The target is arsenate reductase from Noviherbaspirillum sp. Root189: MTITIYHNRRCSKSHEALERVTHFASLHHQEVNVVDYLDTPLNFTQLQALQRQLGVSARDLVRANEEEYMTLRLDQADEHALLQALAATPKLLQRPIVVVDEKAIIARPPELLDTFLSAS

The starting binder is a nanobody, numbered sequentially along its chain: QVQLVESGGGLVQAGGSLRLSCVVSGSNFKNAYLGWYRQAPGKQRELVAAIFSSGDTSYVDSVKGRFTISKDNAKKTVYLQMNSLKPEDTADYFCNLHDIVSGSPPVWGQGTQVTVSS

The two are predicted to dock like this:
Amino acid sequence: MTITIYHNRRCSKSHEALERVTHFASLHHQEVNVVDYLDTPLNFTQLQALQRQLGVSARDLVRANEEEYMTLRLDQADEHALLQALAATPKLLQRPIVVVDEKAIIARPPELLDTFLSAS
Amino acid sequence: QVQLVESGGGLVQAGGSLRLSCVVSGSNFKNAYLGWYRQAPGKQRELVAAIFSSGDTSYVDSVKGRFTISKDNAKKTVYLQMNSLKPEDTADYFCNLHDIVSGSPPVWGQGTQVTVSS
């Protein structure tokens, strides 16, 4: 079983989420796939899949506090345009995100992982 | 170079207590994942307790309520308070530091022996 985490190295919640995933994987002899989404951005198809695994709207994937949210007029964008913007401007992506099989969670706060990983 | 030095092991009767210490040098201690592991003869090394960079802790079921992990950032020291010790707790105990965000491999101490006699 592989646990995938999308993180930003400069985000404290991403740091804590990465620690929790790594801890859980060590206890349960599972593999961890660590993705720095700024270095290895998700394409449109990958973002659609992630949205389905999370069970959220594309707007829930977008960080509204980023400057690019306003400069790209994302407050007016539809679902397709939001996913295109995320593919083109990875810093807009909400993080951390943890994926196990067909399920995913936005780990904000990171403590949500304690239940999410145990239920998987 | 990161170095970990464990101390506090020894021989103790069942029901007794020990406090292990691990002094860390050459690292970003307060932002690291820190753990205590143990290895009994002929067995694999297993996690006992961990303390996350946030200060949150995690324990394996066999030690919950008996062991407490803690740290002192100023002294760069991680502790394991072991109470109500059982013969099954007999093992070499190892301190571990992992700066997970840096991608560096975990660093291990040389270990300290704990022997619990009945």

All structures here are predictions, and whether a mutation strengthens, weakens or maintains binding is computed rather than measured.

## Candidate 1: Tyr33

Histidine in place of Tyr33, in the binder's CDR1, is expected to hurt badly. The tyrosine lies against Glu19 and His23 on a target helix and forms a hydrogen bond with His23. With histidine, the binder has no reliable predicted placement. Histidine can also form hydrogen bonds, but its smaller ring may not reach as far or cover as much surface.

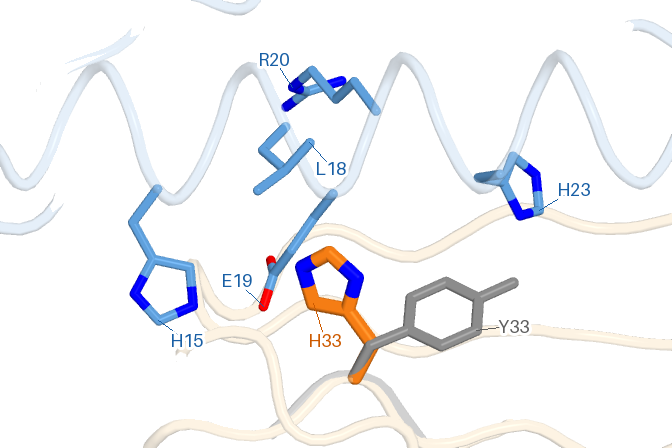
Histidine in place of Tyr33, overlaid on the earlier pose near target His15, Glu19 and His23, with the old side chain gray, the new one orange and target residues blue. Only one of the repeated predictions is pictured each time, with dashes for its possible hydrogen bonds; a bond that most other predictions lack is treated as absent in the text.

## Candidate 2: Tyr33

Phenylalanine in place of Tyr33 is also expected to hurt a great deal, and the modelled complex becomes uncertain. This mutation keeps the ring and removes only the hydroxyl. That points to the hydrogen bond with target His23 as an important part of what tyrosine supplies.

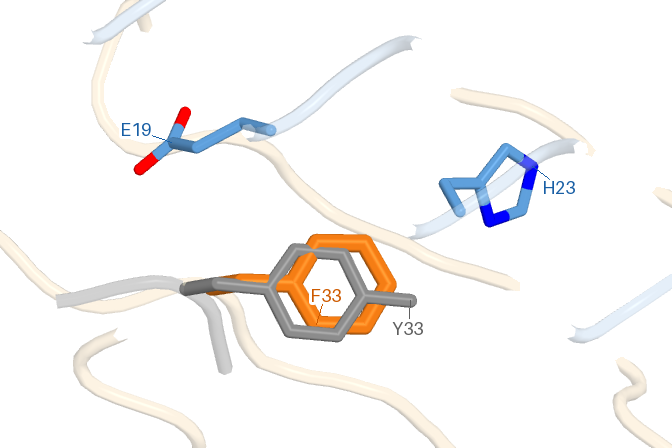
Phenylalanine in place of Tyr33, with target Glu19 and His23.

## Candidate 3: Ala50 and Ser53

Threonine in place of Ala50 and leucine in place of Ser53, both in CDR2, are together expected to hurt severely. Ala50 only grazes target His23, while Ser53 holds target Glu19 through backbone and side-chain hydrogen bonds. No dependable binding arrangement emerges for the mutant. Leucine cannot replace the serine hydroxyl, and threonine adds bulk beside His23, so either could be responsible.

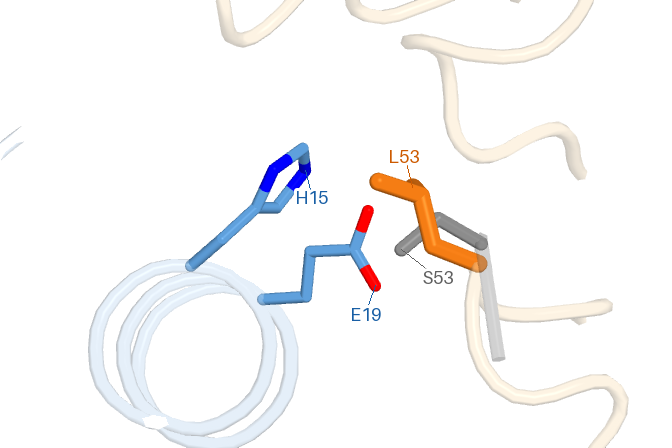
Leucine in place of Ser53, overlaid on the earlier pose, with target His15 and Glu19.

## Candidate 4: Ser53 and Ser54

With aspartate in place of Ser53 and arginine in place of Ser54, the pair is expected to hurt heavily. The original serines meet the target's acidic residues, Ser53 bonding to Glu19 and Ser54 resting on Glu16. The mutant cannot be placed with confidence. Aspartate would put a negative charge beside Glu19, a plausible cause, though the arginine's effect cannot be separated from it.

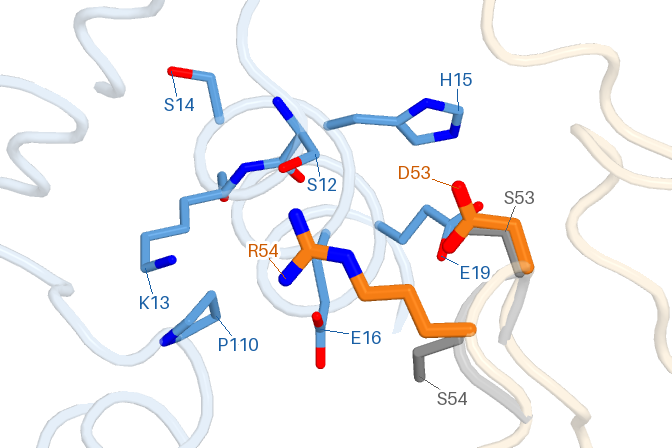
Aspartate in place of Ser53 and arginine in place of Ser54, overlaid on the earlier pose, with target residues including Lys13, His15, Glu16 and Glu19.

## Candidate 5: Tyr33

Proline in place of Tyr33 is expected to hurt sharply, leaving the binder's position unresolved. Proline offers neither the aromatic surface that covers target Glu19 and His23 nor a donor for the hydrogen bond. It may also distort the backbone at the end of CDR1.

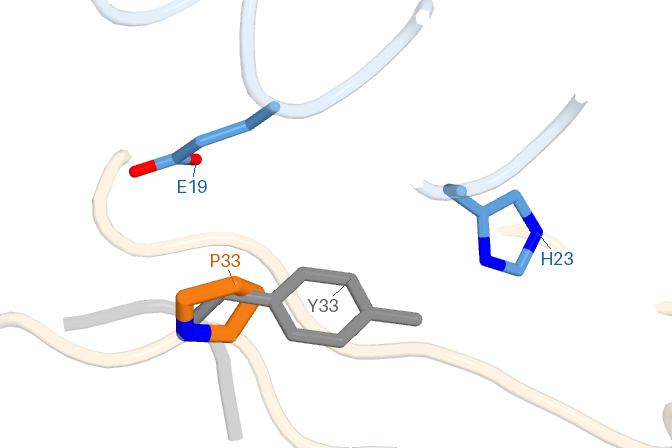
Proline in place of Tyr33, with target Glu19 and His23.

## Candidate 6: Ile100

Phenylalanine in place of Ile100, in CDR3, is expected to help greatly. Both side chains sit against target Leu18, Glu19 and Thr22, so the partners stay the same. The broader ring probably covers this patch more fully, which offers nonpolar surface from the leucine, the threonine methyl group and the glutamate's carbon chain. This becomes the best design so far.

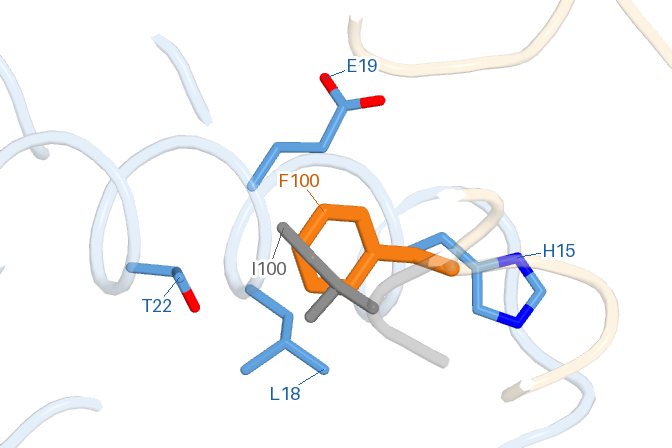
Phenylalanine in place of Ile100, with target His15, Leu18, Glu19 and Thr22.

## Candidate 7: Ser102

Threonine in place of Ser102, in CDR3, is expected to make little difference. Neither residue keeps a consistent contact with the target. Elsewhere, binder Phe100 gains contact with target His15, while binder Phe52 loses contact with target Glu19. The mutation is not kept.

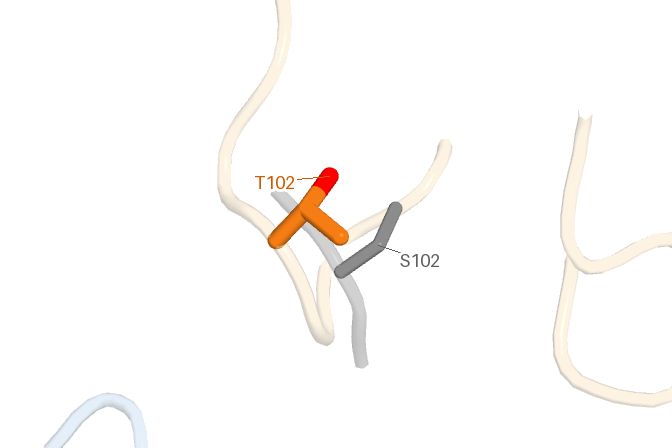
Threonine in place of Ser102, with no target residue near enough to draw.

## Candidate 8: Ser58

Putting isoleucine in place of Ser58, in CDR2, is expected to hurt considerably. The serine touches target His23 and hydrogen-bonds to it, whereas the isoleucine mutant has no trustworthy modelled interface. A bulkier, nonpolar side chain gives up that bond and may crowd the histidine that binder Tyr33 also holds.

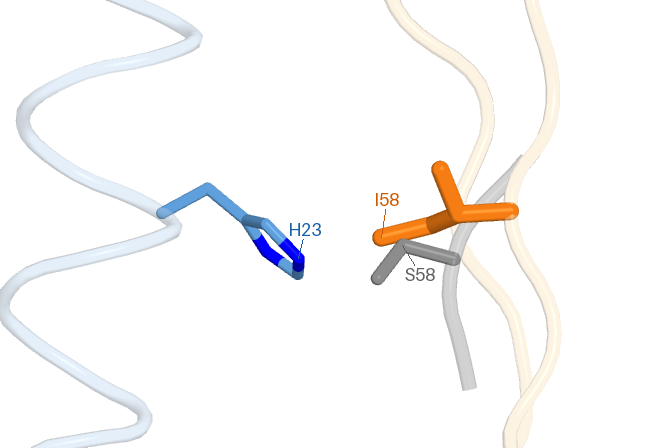
Isoleucine in place of Ser58, with target His23.

## Candidate 9: His98

Arginine in place of His98, in CDR3, is expected to leave binding much as it is. The histidine has no lasting contact with the target, and the longer arginine only brushes target Thr22, with no salt bridge to show for its charge. The best design so far keeps His98.

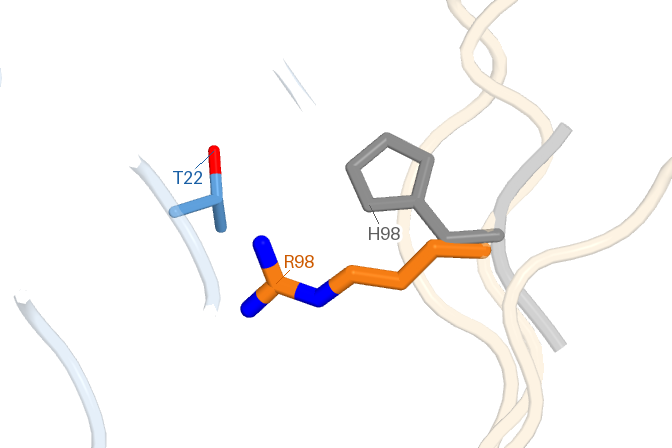
Arginine in place of His98, with target Thr22.

## Candidate 10: Tyr33

Threonine in place of Tyr33 is expected to hurt markedly, and the prediction settles on no convincing complex. Threonine has a hydroxyl, but it sits close to the backbone, probably too far from target His23 and with no ring to lie on Glu19. Taken with the phenylalanine result, this suggests that the position needs both reach and a hydrogen-bonding group.

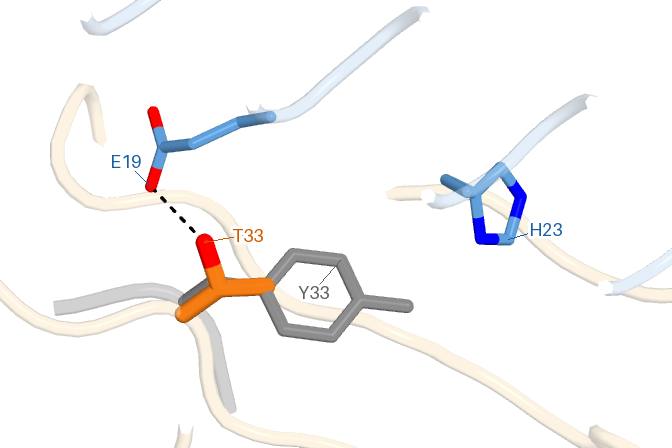
Threonine in place of Tyr33, with target Glu19 and His23.

## Candidate 11: Tyr33 and Phe100

Tryptophan in place of Tyr33, combined with leucine in place of Phe100, is expected to help. Tryptophan retains the contacts with target Glu19 and His23, including the hydrogen bond to His23, and extends along the helix to Thr22 and Ser26. Its large ring system carries an NH donor, which fits the pattern at this position. Leu100 stays against target Leu18 and Glu19, gives up Thr22, and gains a backbone hydrogen bond to His7 on a target strand.

The rest of the interface shifts too. Binder Val101 gains a backbone bond to target His7, binder His98 meets target Thr22, and framework Gln44 meets target His29. Binder Ser58 stops packing against His23. Binder Asp56 loses its salt bridge to target Arg20, but also escapes the like charge of target Glu111. Neither mutation can be credited alone, and both are carried into the new best design so far.

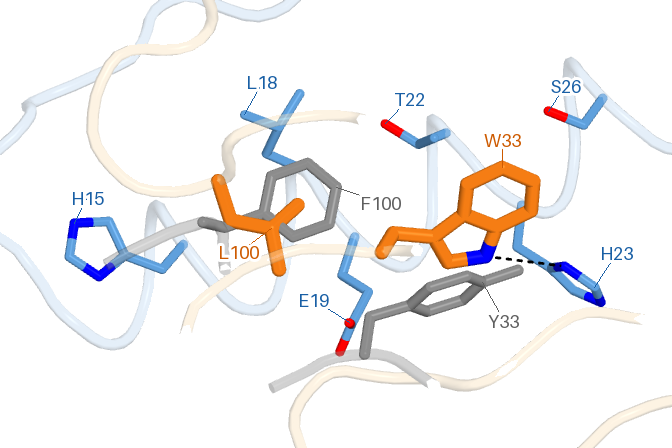
Tryptophan in place of Tyr33 and leucine in place of Phe100, with target His15, Leu18, Glu19, Thr22, His23 and Ser26.

## Candidate 12: Phe52

Tyrosine in place of Phe52, in CDR2, is expected to hurt. Either ring rests on target Glu19 and His23, so the contacts do not explain the decline. One possibility is that the added hydroxyl sheds water without finding a hydrogen-bond partner. Phe52 stays.

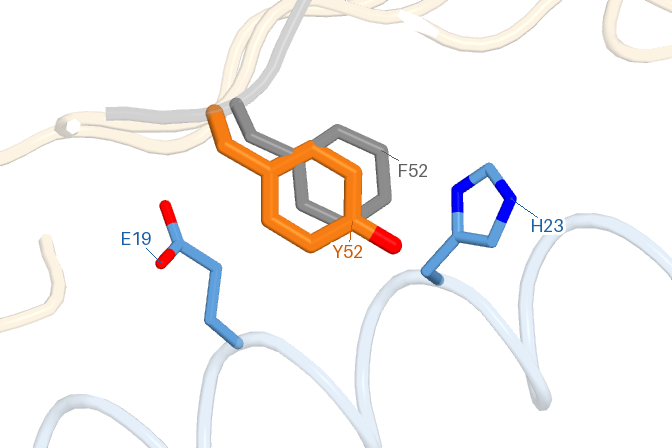
Tyrosine in place of Phe52, with target Glu19 and His23.

## Candidate 13: Leu100

Valine in place of Leu100 is expected to hurt substantially. Leucine covers target Leu18 and Glu19 while its backbone bonds to His7, but with valine the binding mode is in doubt. Valine is smaller than the isoleucine, phenylalanine and leucine seen here before, and may be too short to fill the patch.

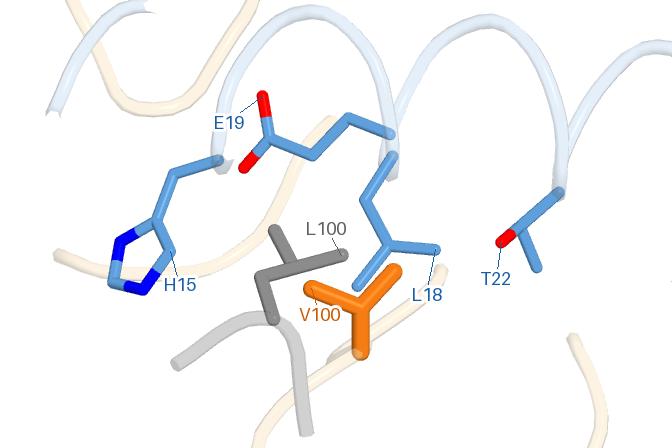
Valine in place of Leu100, with target His15, Leu18, Glu19 and Thr22.

## Candidate 14: Ser102

Threonine in place of Ser102, now in the design carrying Trp33 and Leu100, is expected to help. Serine and threonine alike only skim target His7 and Arg9, so no new contact accounts for the gain. The branched side chain might steady CDR3 beside its backbone bonds to His7. The same mutation is neutral in candidate 7, which suggests that its value depends on its surroundings. It joins the best design so far.

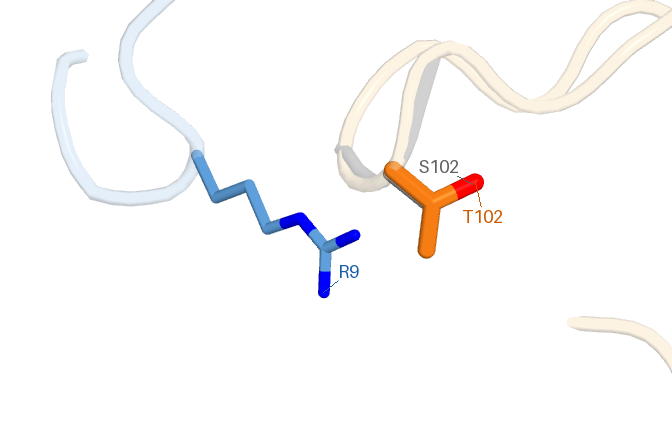
Threonine in place of Ser102, with target Arg9.

## Candidate 15: Asp99 and Val101

Valine in place of Asp99 and glycine in place of Val101, both in CDR3, are expected to hurt badly as a pair. Asp99 makes only glancing contact with target Leu18, and Val101 bonds to target His7 through its backbone. The mutant finds no secure placement. Glycine could still make that bond but may loosen the loop, and losing the aspartate could also alter the loop's shape.

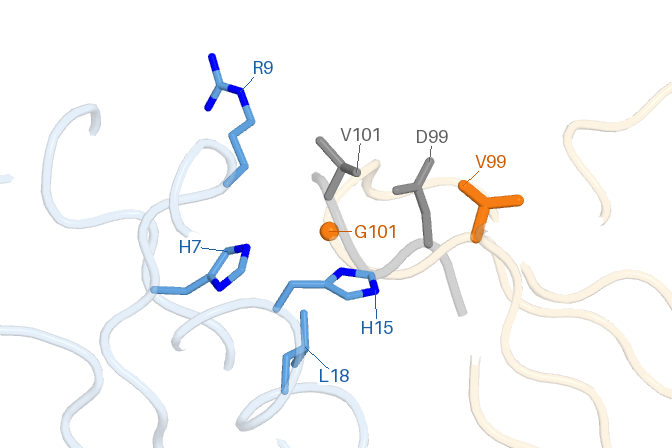
Valine in place of Asp99 and glycine in place of Val101, with target His7, Arg9, His15 and Leu18.

## Candidate 16: Trp33 and Val101

Arginine in place of Trp33, with isoleucine in place of Val101, is expected to hurt severely, and the predicted complex is unreliable. Trp33 spans target Glu19, Thr22, His23 and Ser26, while the Val101 backbone holds target His7. Arginine can donate hydrogen bonds but lacks the broad, rigid ring. That seems the likelier cause, although the isoleucine is not tested alone.

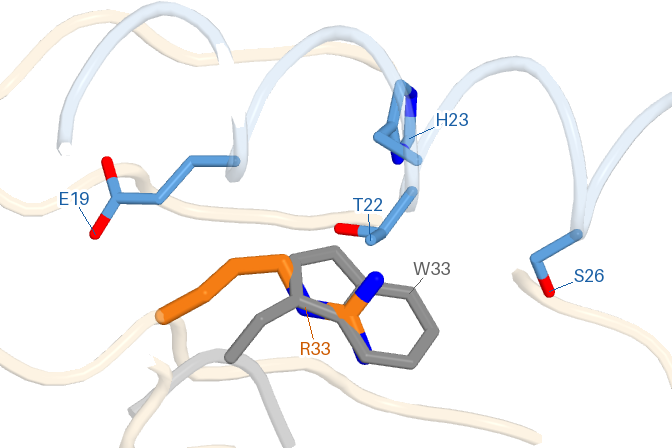
Arginine in place of Trp33, with target Glu19, Thr22, His23 and Ser26.

## What the target favors

The best design overall is candidate 14, with tryptophan in place of Tyr33, leucine in place of the original Ile100 and threonine in place of Ser102. It has a confidently modelled interface and is predicted to bind far better than the start.

Its sequence is: QVQLVESGGGLVQAGGSLRLSCVVSGSNFKNAWLGWYRQAPGKQRELVAAIFSSGDTSYVDSVKGRFTISKDNAKKTVYLQMNSLKPEDTADYFCNLHDLVTGSPPVWGQGTQVTVSS

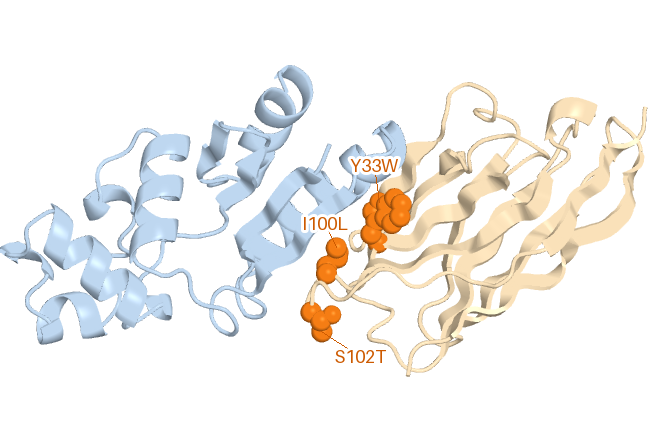
The final complex, with the target pale blue, the binder pale orange and the side chains that differ from the start as orange spheres.

The predictions favor a binder that covers the target's helical face from Leu18 to Leu27, with hydrogen bonds to Glu19 and His23. Binder position 33 is central and prefers a large aromatic side chain with a donor, either tyrosine or tryptophan. Position 100 needs a sizeable hydrophobic residue against target Leu18 and Glu19, such as phenylalanine or, alongside Trp33, leucine. In that last setting, the backbone at 100 and 101 bonds to target His7, and threonine is preferred at 102.

In CDR2, the predictions favor phenylalanine at 52 and small hydroxyl-bearing side chains at 53 and 58, facing target Glu19 and His23 respectively. The binder's framework completes the modelled interface, though no candidate tests it: Tyr37 bonds to target Ser26, Gln44 bonds to His29, and Leu47 rests on Ser26 and Leu27.

The mutations to avoid, on these predictions, are a smaller or donor-free residue at 33, tyrosine at 52, isoleucine at 58 and valine at 100. Arginine at 33 and replacements at 50, 53, 54, 99 and 101 also fare poorly, but only in pairs, so their individual costs remain uncertain.